Target, a winged helix-turn-helix transcriptional regulator from Chloroflexota: MKEREYLLLEAIADDEMATQAGLASNLDIAVGSVNWYIKRLIGRGYLKATRMDRTRLRYNLTAEGMRALTQRATQYMKDSLSVYKQLRQDAVALLKEVEAKGITQVYLRDQDEAMDIMRLSCIESGITIEDKPSQWVIKHNGLSYRLSEHSPVKEKA

Starting design, a 64-residue minibinder: NLEDVARTGLRLYDALVRQIRRIAEEVEEDDDDDEDDRRELEEMIETGEEYRAPLLAFLLAVAR

Folding the sequences together gives this model.
Amino acid sequence: MKEREYLLLEAIADDEMATQAGLASNLDIAVGSVNWYIKRLIGRGYLKATRMDRTRLRYNLTAEGMRALTQRATQYMKDSLSVYKQLRQDAVALLKEVEAKGITQVYLRDQDEAMDIMRLSCIESGITIEDKPSQWVIKHNGLSYRLSEHSPVKEKA
Amino acid sequence: NLEDVARTGLRLYDALVRQIRRIAEEVEEDDDDDEDDRRELEEMIETGEEYRAPLLAFLLAVAR
């Protein structure tokens, strides 16, 4: 199932009164595209059209549509959690090296999720986070955290 | 991007839980096929909660 199809299922699950025009606006796509996706999802058994009252027709998720949405949501949560857990383990491991060297304060160079996790780990370990680099710097290169000694800038350039 | 993926998963999961709760409130227990589907979906939600709870804890801790 494509990403837009999951977004459409989610929008219908969130708002049982959604119209095709409202869904098109929400997803930033043409109404004709919404109609095409709805017909396709109905034909594949993920959606059904049901009568809400004598004048209105509604789209509802089938059990299969709900299964597909649940599997997608769980996969997002599982993948994200796996990354957070790995970053957490890696941060704790680096901070053991930091403590073994007698280092009590570090500078966190970047502003990303890896440094957010390292910041949390520093607070828990009692390691001070500096406002400016002075001696020790931590960064994350996408694979691992690295501890490096900050050289005082001798302006050569 | 990691935070966006995490929050998308949480949002989709919460939308599903609301949908299942709504259906459970509307359906009488005299339909065996609907009960089997509801039970299976509740089992999938329980599996998803295994990841949701610790993921939410990470996001809240990082936000502090």

The site is mostly helical. It includes the target's nonpolar M66, M77 and L81 and aromatic Y76 and Y84, alongside acidic E10, D14, E16 and E113 and basic R67. Two binder helices lie against it. All structures and binding outcomes here come from computation, not measurement. Each variant changes the parent sequence, meaning the best binder design so far.

## Variant 1: L10I

Q: Binder L10, in the first helix, rests against target M77. Is L10I predicted to be a gain-of-affinity substitution?

A: Yes, predicted affinity improves, and I10 enters the parent sequence. It keeps the M77 contact, while binder F58 gains target I117 and binder R11 stops packing against target E10. The branched isoleucine may fit better beside methionine, though the contacts show no clear cause.

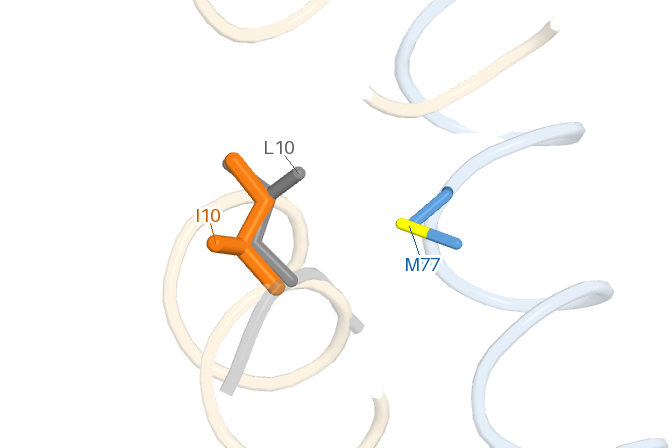
L10I beside target M77, with the old side chain gray, the new one orange and target residues blue. In every panel, a dashed line is a polar contact in that particular model; a bond that most other predictions lack is treated as absent in the text.

## Variant 2: L2Q and R18A

Q: In the binder's first helix, L2 touches target S80, V83, Y84 and E113, and R18 forms a salt bridge with target D14. With L2Q and R18A, is the predicted binding tighter or looser?

A: Looser, so the parent sequence stays. Q2 keeps most of leucine's neighbors and hydrogen-bonds to S80, but A18 loses the bridge, and binder F58 leaves target L81 and K85. Either the missing charge or a polar group beside nonpolar V83 could be responsible.

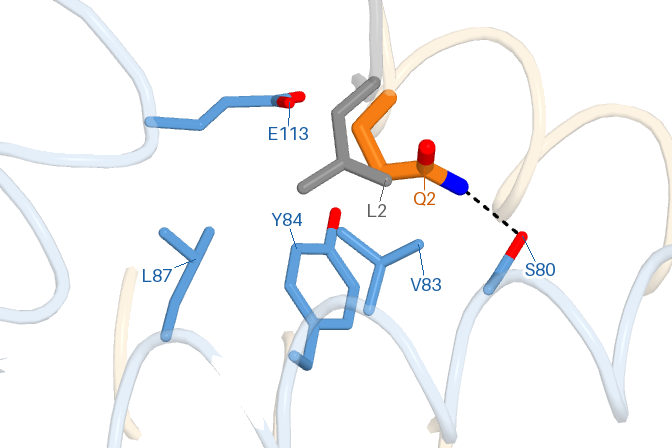
L2Q near target S80, V83, Y84 and E113.

## Variant 3: D37G

Q: Binder D37, in the second helix, touches target A63 and pairs with target R67. Is D37G modelled as harmful or helpful to the complex?

A: Harmful in the model, and it is dropped. G37 makes no lasting contact with the target. The cost likely comes from removing an acid that complements R67, and glycine's flexibility may also weaken the helix.

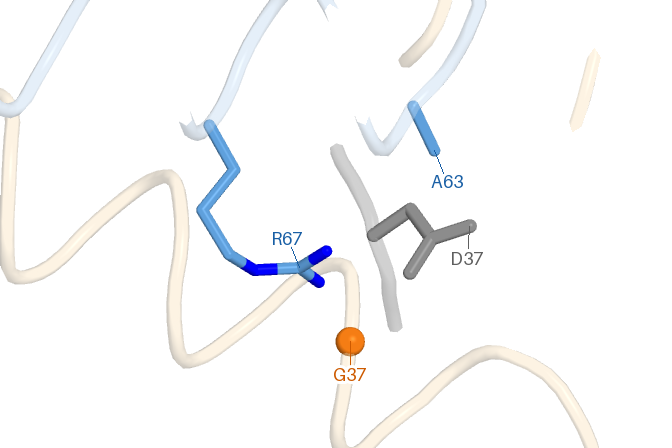
D37G near target A63 and R67.

## Variant 4: T8S and D34E

Q: Binder T8 leans on target Y76, while second-helix D34 has no regular partner on the target. Should I expect T8S with D34E to leave binding intact, or change it?

A: Expect a change for the better, and both are carried forward. Neither new residue holds a target contact, and binder V5 also loosens from Y76. The contacts do not explain this gain or show which change brings it.

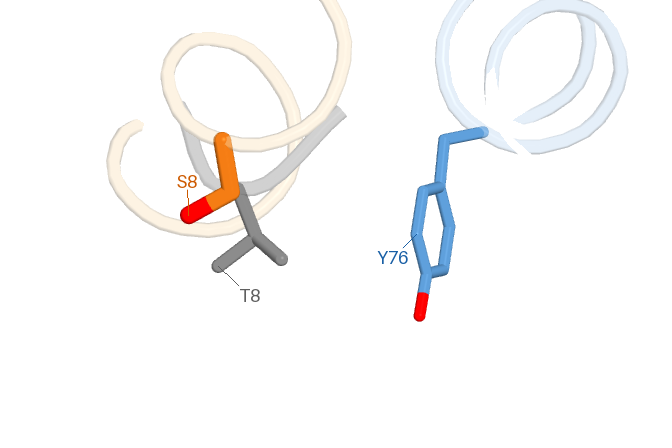
T8S beside target Y76.

## Variant 5: L16I and R22M

Q: In the first helix, binder L16 sits against target L69 and T70, and binder R22 bridges to target E16. Do L16I and R22M give a predicted gain in affinity?

A: No, predicted affinity is about unchanged, and neither is kept. I16 touches the same residues, and M22 lies against E16 without a charge pair. A bridge from binder R18 to target D14 appears, as do contacts from binder L12 to target L69 and R72, perhaps offsetting the loss.

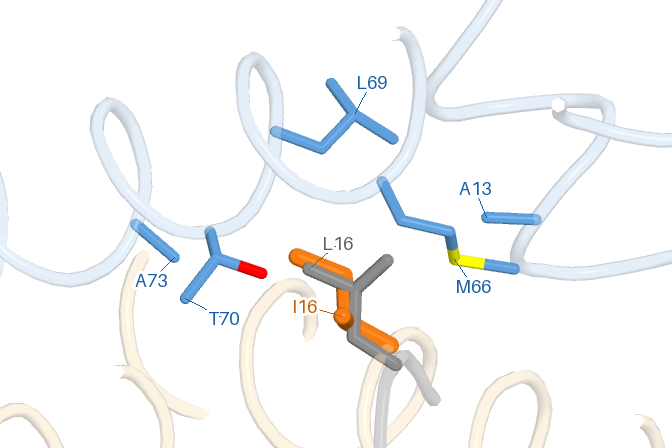
L16I among target A13, M66, L69, T70 and A73.

## Variant 6: V5I and I20N

Q: Binder V5 grazes target Y76 and S80, and binder I20 grazes target M66 and T70. Relative to the parent sequence, is the V5I and I20N variant a tighter or looser binder in the model?

A: Neither; predicted affinity roughly matches, and the parent sequence stands. I5 still only brushes its neighbors, and N20 only brushes M66. Such light contacts may leave little to gain or lose.

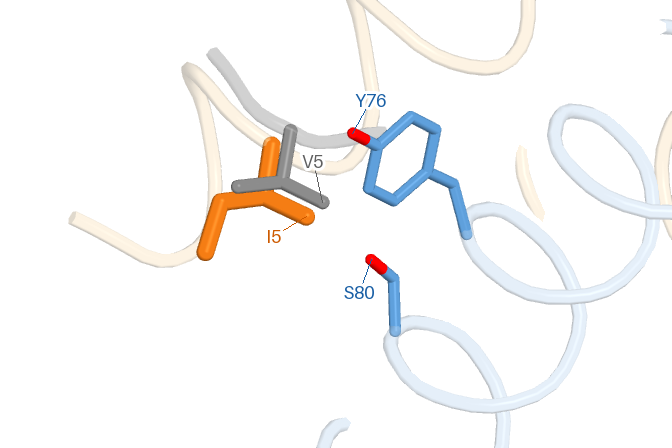
V5I near target Y76 and S80.

## Variant 7: Q19K

Q: Binder Q19, in the first helix, hydrogen-bonds to the backbone of target A13. Is Q19K predicted to harm or help the complex?

A: Neither; it is roughly neutral in the model and is not adopted. K19 lies against target A13 and M66 and bridges to target E16, but binder R22 loses its own bridge to E16. One charge pair seems simply to replace another.

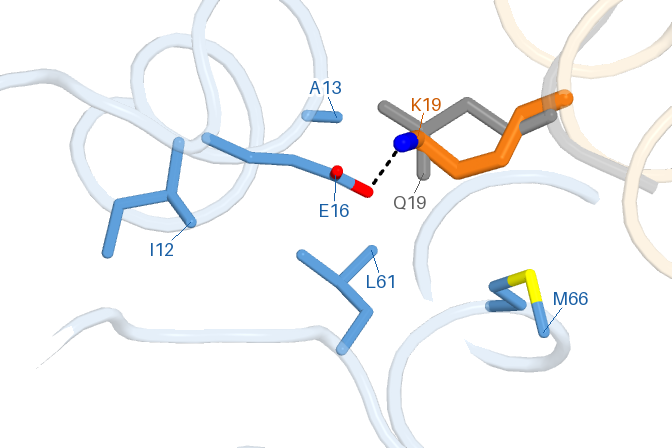
Q19K near target A13, E16 and M66.

## Variant 8: R38L

Q: Binder R38, in the second helix, has no consistent contact with the target. Should I expect R38L to preserve binding, or change it?

A: Binding is expected to stay intact, and the parent sequence keeps R38. Leucine finds no partner either, which probably explains why trading a charge for a nonpolar group matters so little.

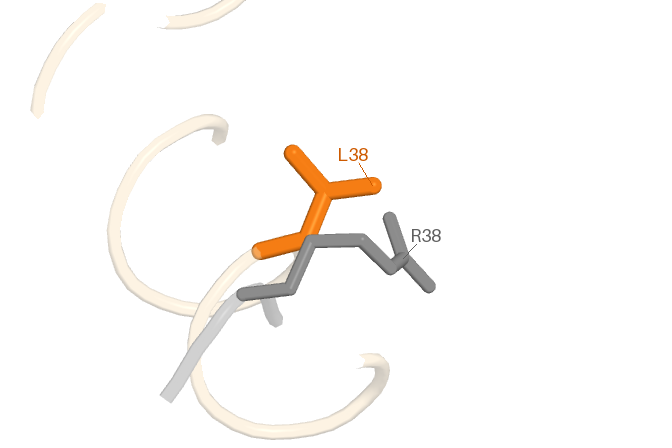
R38L, with no target residue close enough to be drawn.

## Variant 9: R11N

Q: Binder R11, in the first helix, has no stable target contact in the current parent sequence. Does R11N bring a computed gain in affinity?

A: No, computed affinity is essentially unchanged, and R11 stays. N11 does not engage the target either, so the swap appears to remove nothing the interface depends on.

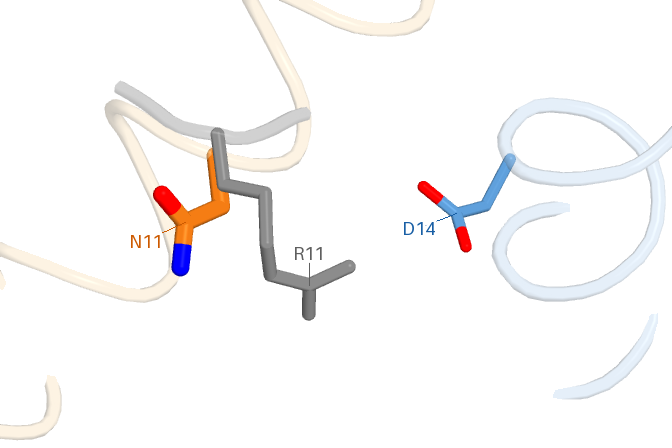
R11N near target D14.

## Variant 10: E40W and L55N

Q: In the second helix, binder E40 pairs with target R67, and binder L55 nestles among target M77, S80, L81 and Y84. Is the E40W and L55N variant predicted to bind more tightly or more loosely?

A: Far more loosely by prediction, and it is discarded. The model cannot place the binder reliably, so the new contacts are unknown. Tryptophan removes a charge partner for R67, and asparagine is polar where the target is largely nonpolar; either could contribute.

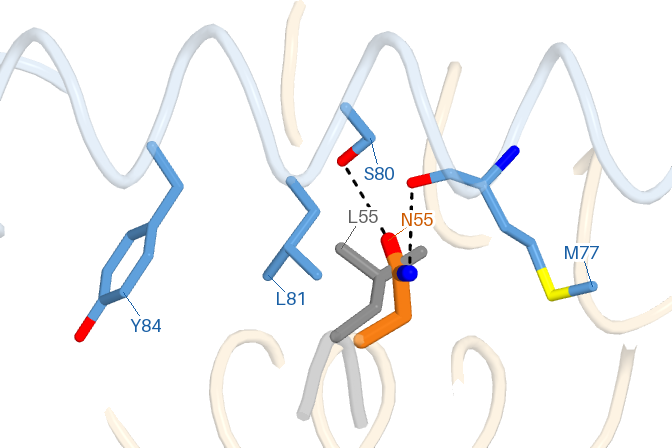
L55N with target M77, S80, L81 and Y84.

## Variant 11: A6M and L41T

Q: Binder A6 brushes target S80 and Y84, while binder L41, in the second helix, rests on target M66 and R67. Are A6M and L41T modelled as harmful or helpful?

A: Very harmful in the model, so neither is kept. M6 presses against S80 and Y84, but binder L2 and L55 lose Y84, and binder I10 loses target M77. The smaller, more polar T41 no longer holds the target. Crowding at position 6, lost nonpolar cover at 41, or both may be to blame.

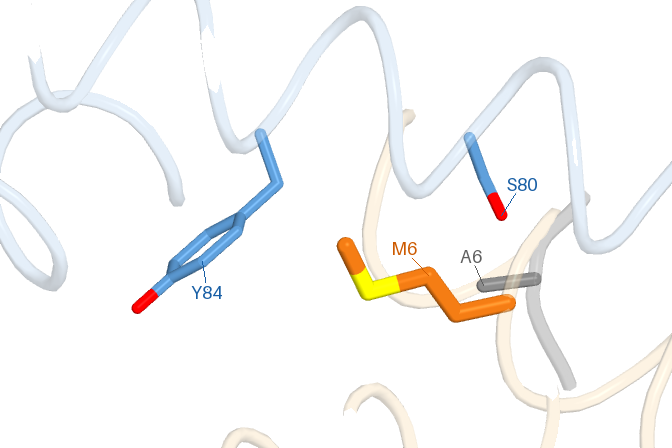
A6M beside target S80 and Y84.

## Variant 12: E40Q and L55I

Q: Binder E40 bridges to target R67, and binder L55 touches target M77, S80, L81 and Y84. Should I expect E40Q with L55I to leave binding intact, or change it?

A: Expect a large change for the worse; the parent sequence stays. Q40 hydrogen-bonds to R67 but lacks the charge. I55 keeps M77 and L81 but misses S80 and Y84, and binder F58 loses target L81 and K85. Leucine's shape may matter beyond its nonpolar character, although the lost salt bridge could also explain the drop.

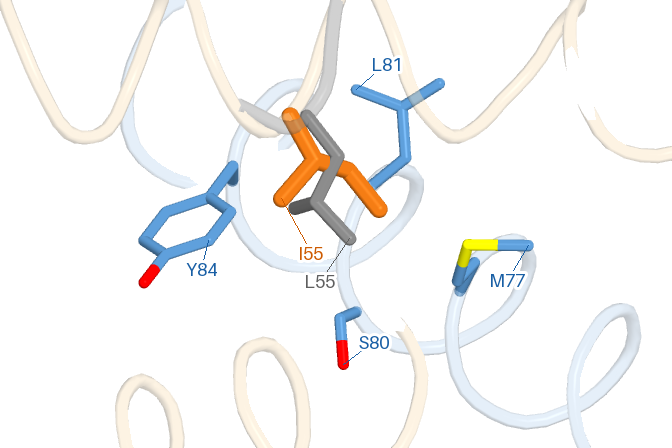
L55I with target M77, S80, L81 and Y84.

## Variant 13: S8R and I23M

Q: In the first helix, binder S8 has no lasting target contact, and binder I23 lies against target M66. Do S8R and I23M give a predicted gain in affinity?

A: Yes, predicted affinity improves, and both join the parent sequence. R8 forms a salt bridge with target E10, M23 keeps the M66 contact, and binder L12 gains target Y76. Arginine's reach to an acid is a plausible cause, but flexible methionine may also fit M66 better.

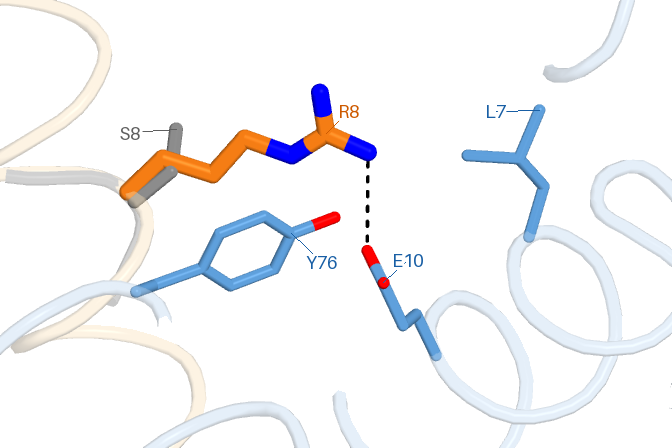
S8R near target L7, E10 and Y76.

## Variant 14: L2A and A15K

Q: Binder L2 touches target S80, V83, Y84 and E113, and binder A15 skims target A13 and D14. With L2A and A15K, is modelled binding tighter or looser?

A: Neither; modelled affinity is close to that of the parent sequence, which is retained. A2 still touches V83 and Y84 and makes a backbone hydrogen bond to E113. K15 lies against A13 and bridges to D14. That bridge may compensate for the smaller residue, or position 2 may not need leucine's bulk.

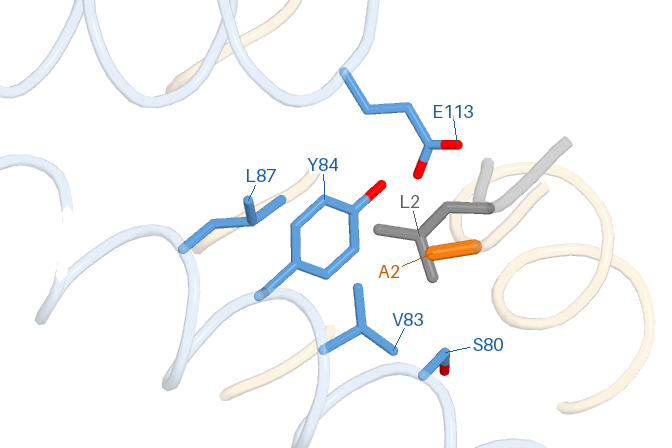
L2A near target S80, V83, Y84 and E113.

## Variant 15: N1S and A6G

Q: Binder N1, at the chain's tip, hydrogen-bonds to target E113, and binder A6 brushes target S80 and Y84. Are N1S and A6G predicted to harm or help?

A: Neither; the pair is roughly neutral in the model and is left out. S1 keeps the hydrogen bond, and G6 still skims S80. Serine apparently does asparagine's job, and alanine's methyl group seems to add little.

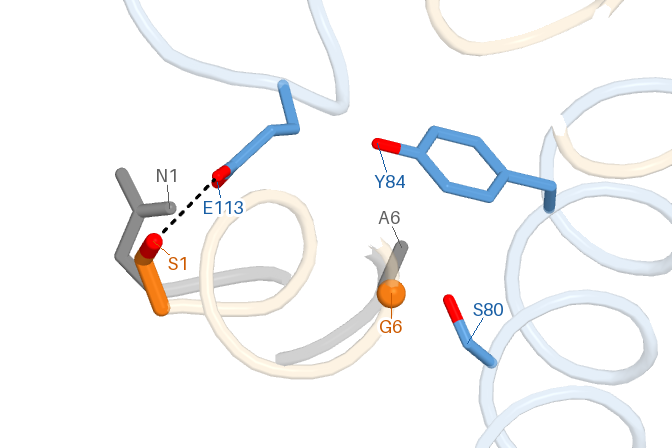
N1S and A6G near target S80, Y84 and E113.

## Variant 16: I20V and R52M

Q: Binder I20 now rests on target M66, and binder R52, in the second helix, lies along target M77. Should I expect I20V with R52M to preserve binding, or change it?

A: Expect a change for the worse, so both are dropped. V20 only grazes M66, M52 keeps M77, and binder L12 loses target Y76. Thinner cover of M66 might matter, but the variant carrying I20N was neutral on an earlier parent sequence, so the cause is uncertain.

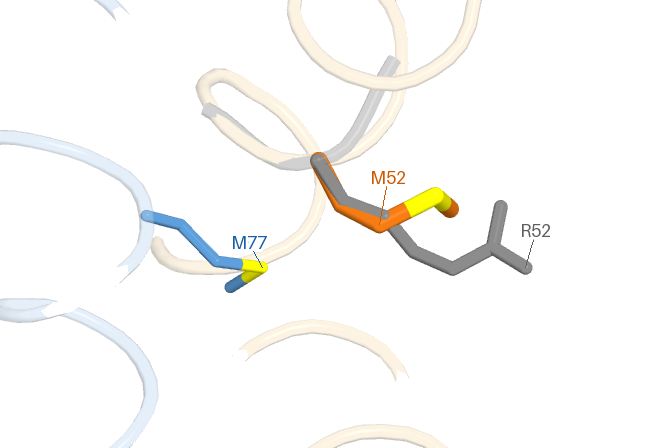
R52M beside target M77.

## Variant 17: R11Q and Y13F

Q: Binder R11 now bridges to target D14, and binder Y13 sits against target M77. Do R11Q and Y13F give a computed gain in affinity?

A: No, computed affinity is about the same, and neither is adopted. Q11 loses the bridge, while F13 keeps the M77 contact. This suggests that the ring matters more than its hydroxyl, and that the bridge contributes little.

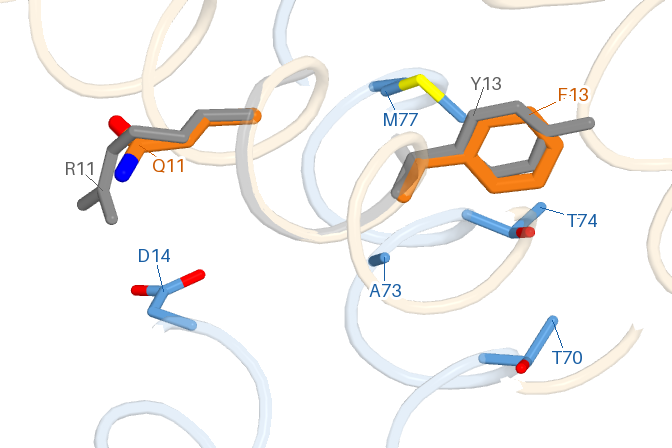
Y13F and R11Q near target D14, T70, A73, T74 and M77.

## Variant 18: L16W and L55Y

Q: Binder L16 touches target L69 and T70, and binder L55 touches target M77, S80, L81 and Y84. Is the L16W and L55Y variant a tighter or looser binder in the model?

A: Far looser by prediction, and the parent sequence stays. No dependable bound arrangement emerges, so new contacts cannot be assigned. One or both aromatic rings may be too large for spaces that accommodate leucine.

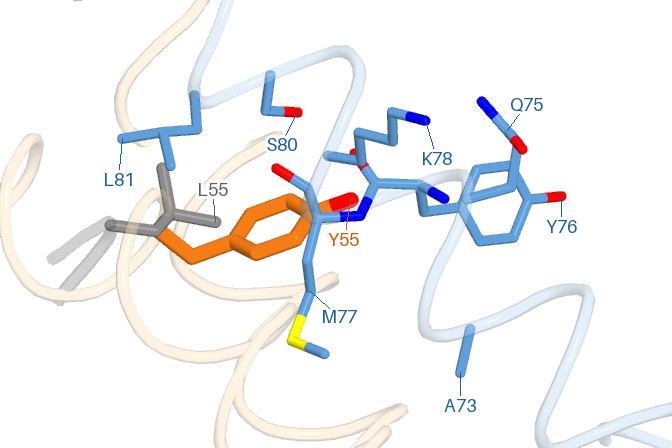
L55Y, with the variant laid onto the parent sequence's pose, near target Y76, M77, S80 and L81.

## The resulting design

The best design overall comes from variant 13 and differs from the start by T8R, L10I, I23M and D34E. Its predicted binding is far better than the starting design's, and its interface is modelled with confidence.

Final sequence: NLEDVARRGIRLYDALVRQIRRMAEEVEEDDDDEEDDRRELEEMIETGEEYRAPLLAFLLAVAR

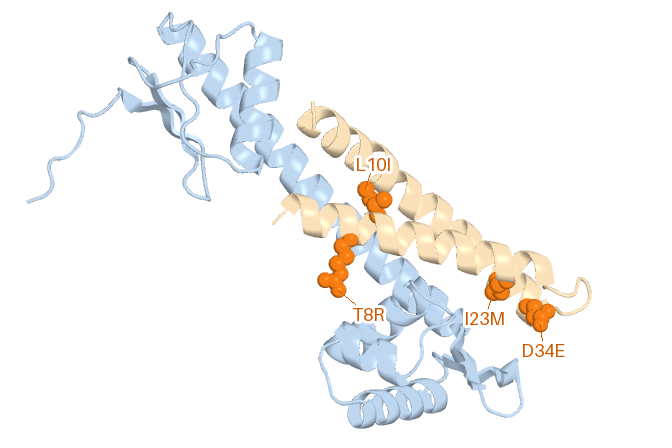
The whole final complex, with the target pale blue, the binder pale orange and side chains that differ from the start as orange spheres.

## What the target wants

The predictions favor well-fitted nonpolar cover of target M77, L81 and Y84, supplied by binder I10, a ring at 13, Y51, L55 and F58. Leucine looks the safest choice at 55: every variant replacing it fares far worse, though each carries a second change. Around target M66, L69 and T70, the favored design has medium-sized nonpolar residues at binder positions 16, 20, 23 and 41.

The predictions also favor acids at binder 37 and 40 facing target R67, with direct evidence for D37, and arginine at binder 8 reaching target E10, which arrives together with M23. Adding lysine toward target D14 or E16 brings no net predicted gain in the variants tried, and binder positions 1, 11 and 38 appear tolerant.

The predictions argue against removing the acids beside target R67. With less certainty, because these changes come in pairs, they also discourage added bulk at binder 6 or 16, a small polar residue at 41, and polar, beta-branched or aromatic replacements at 55.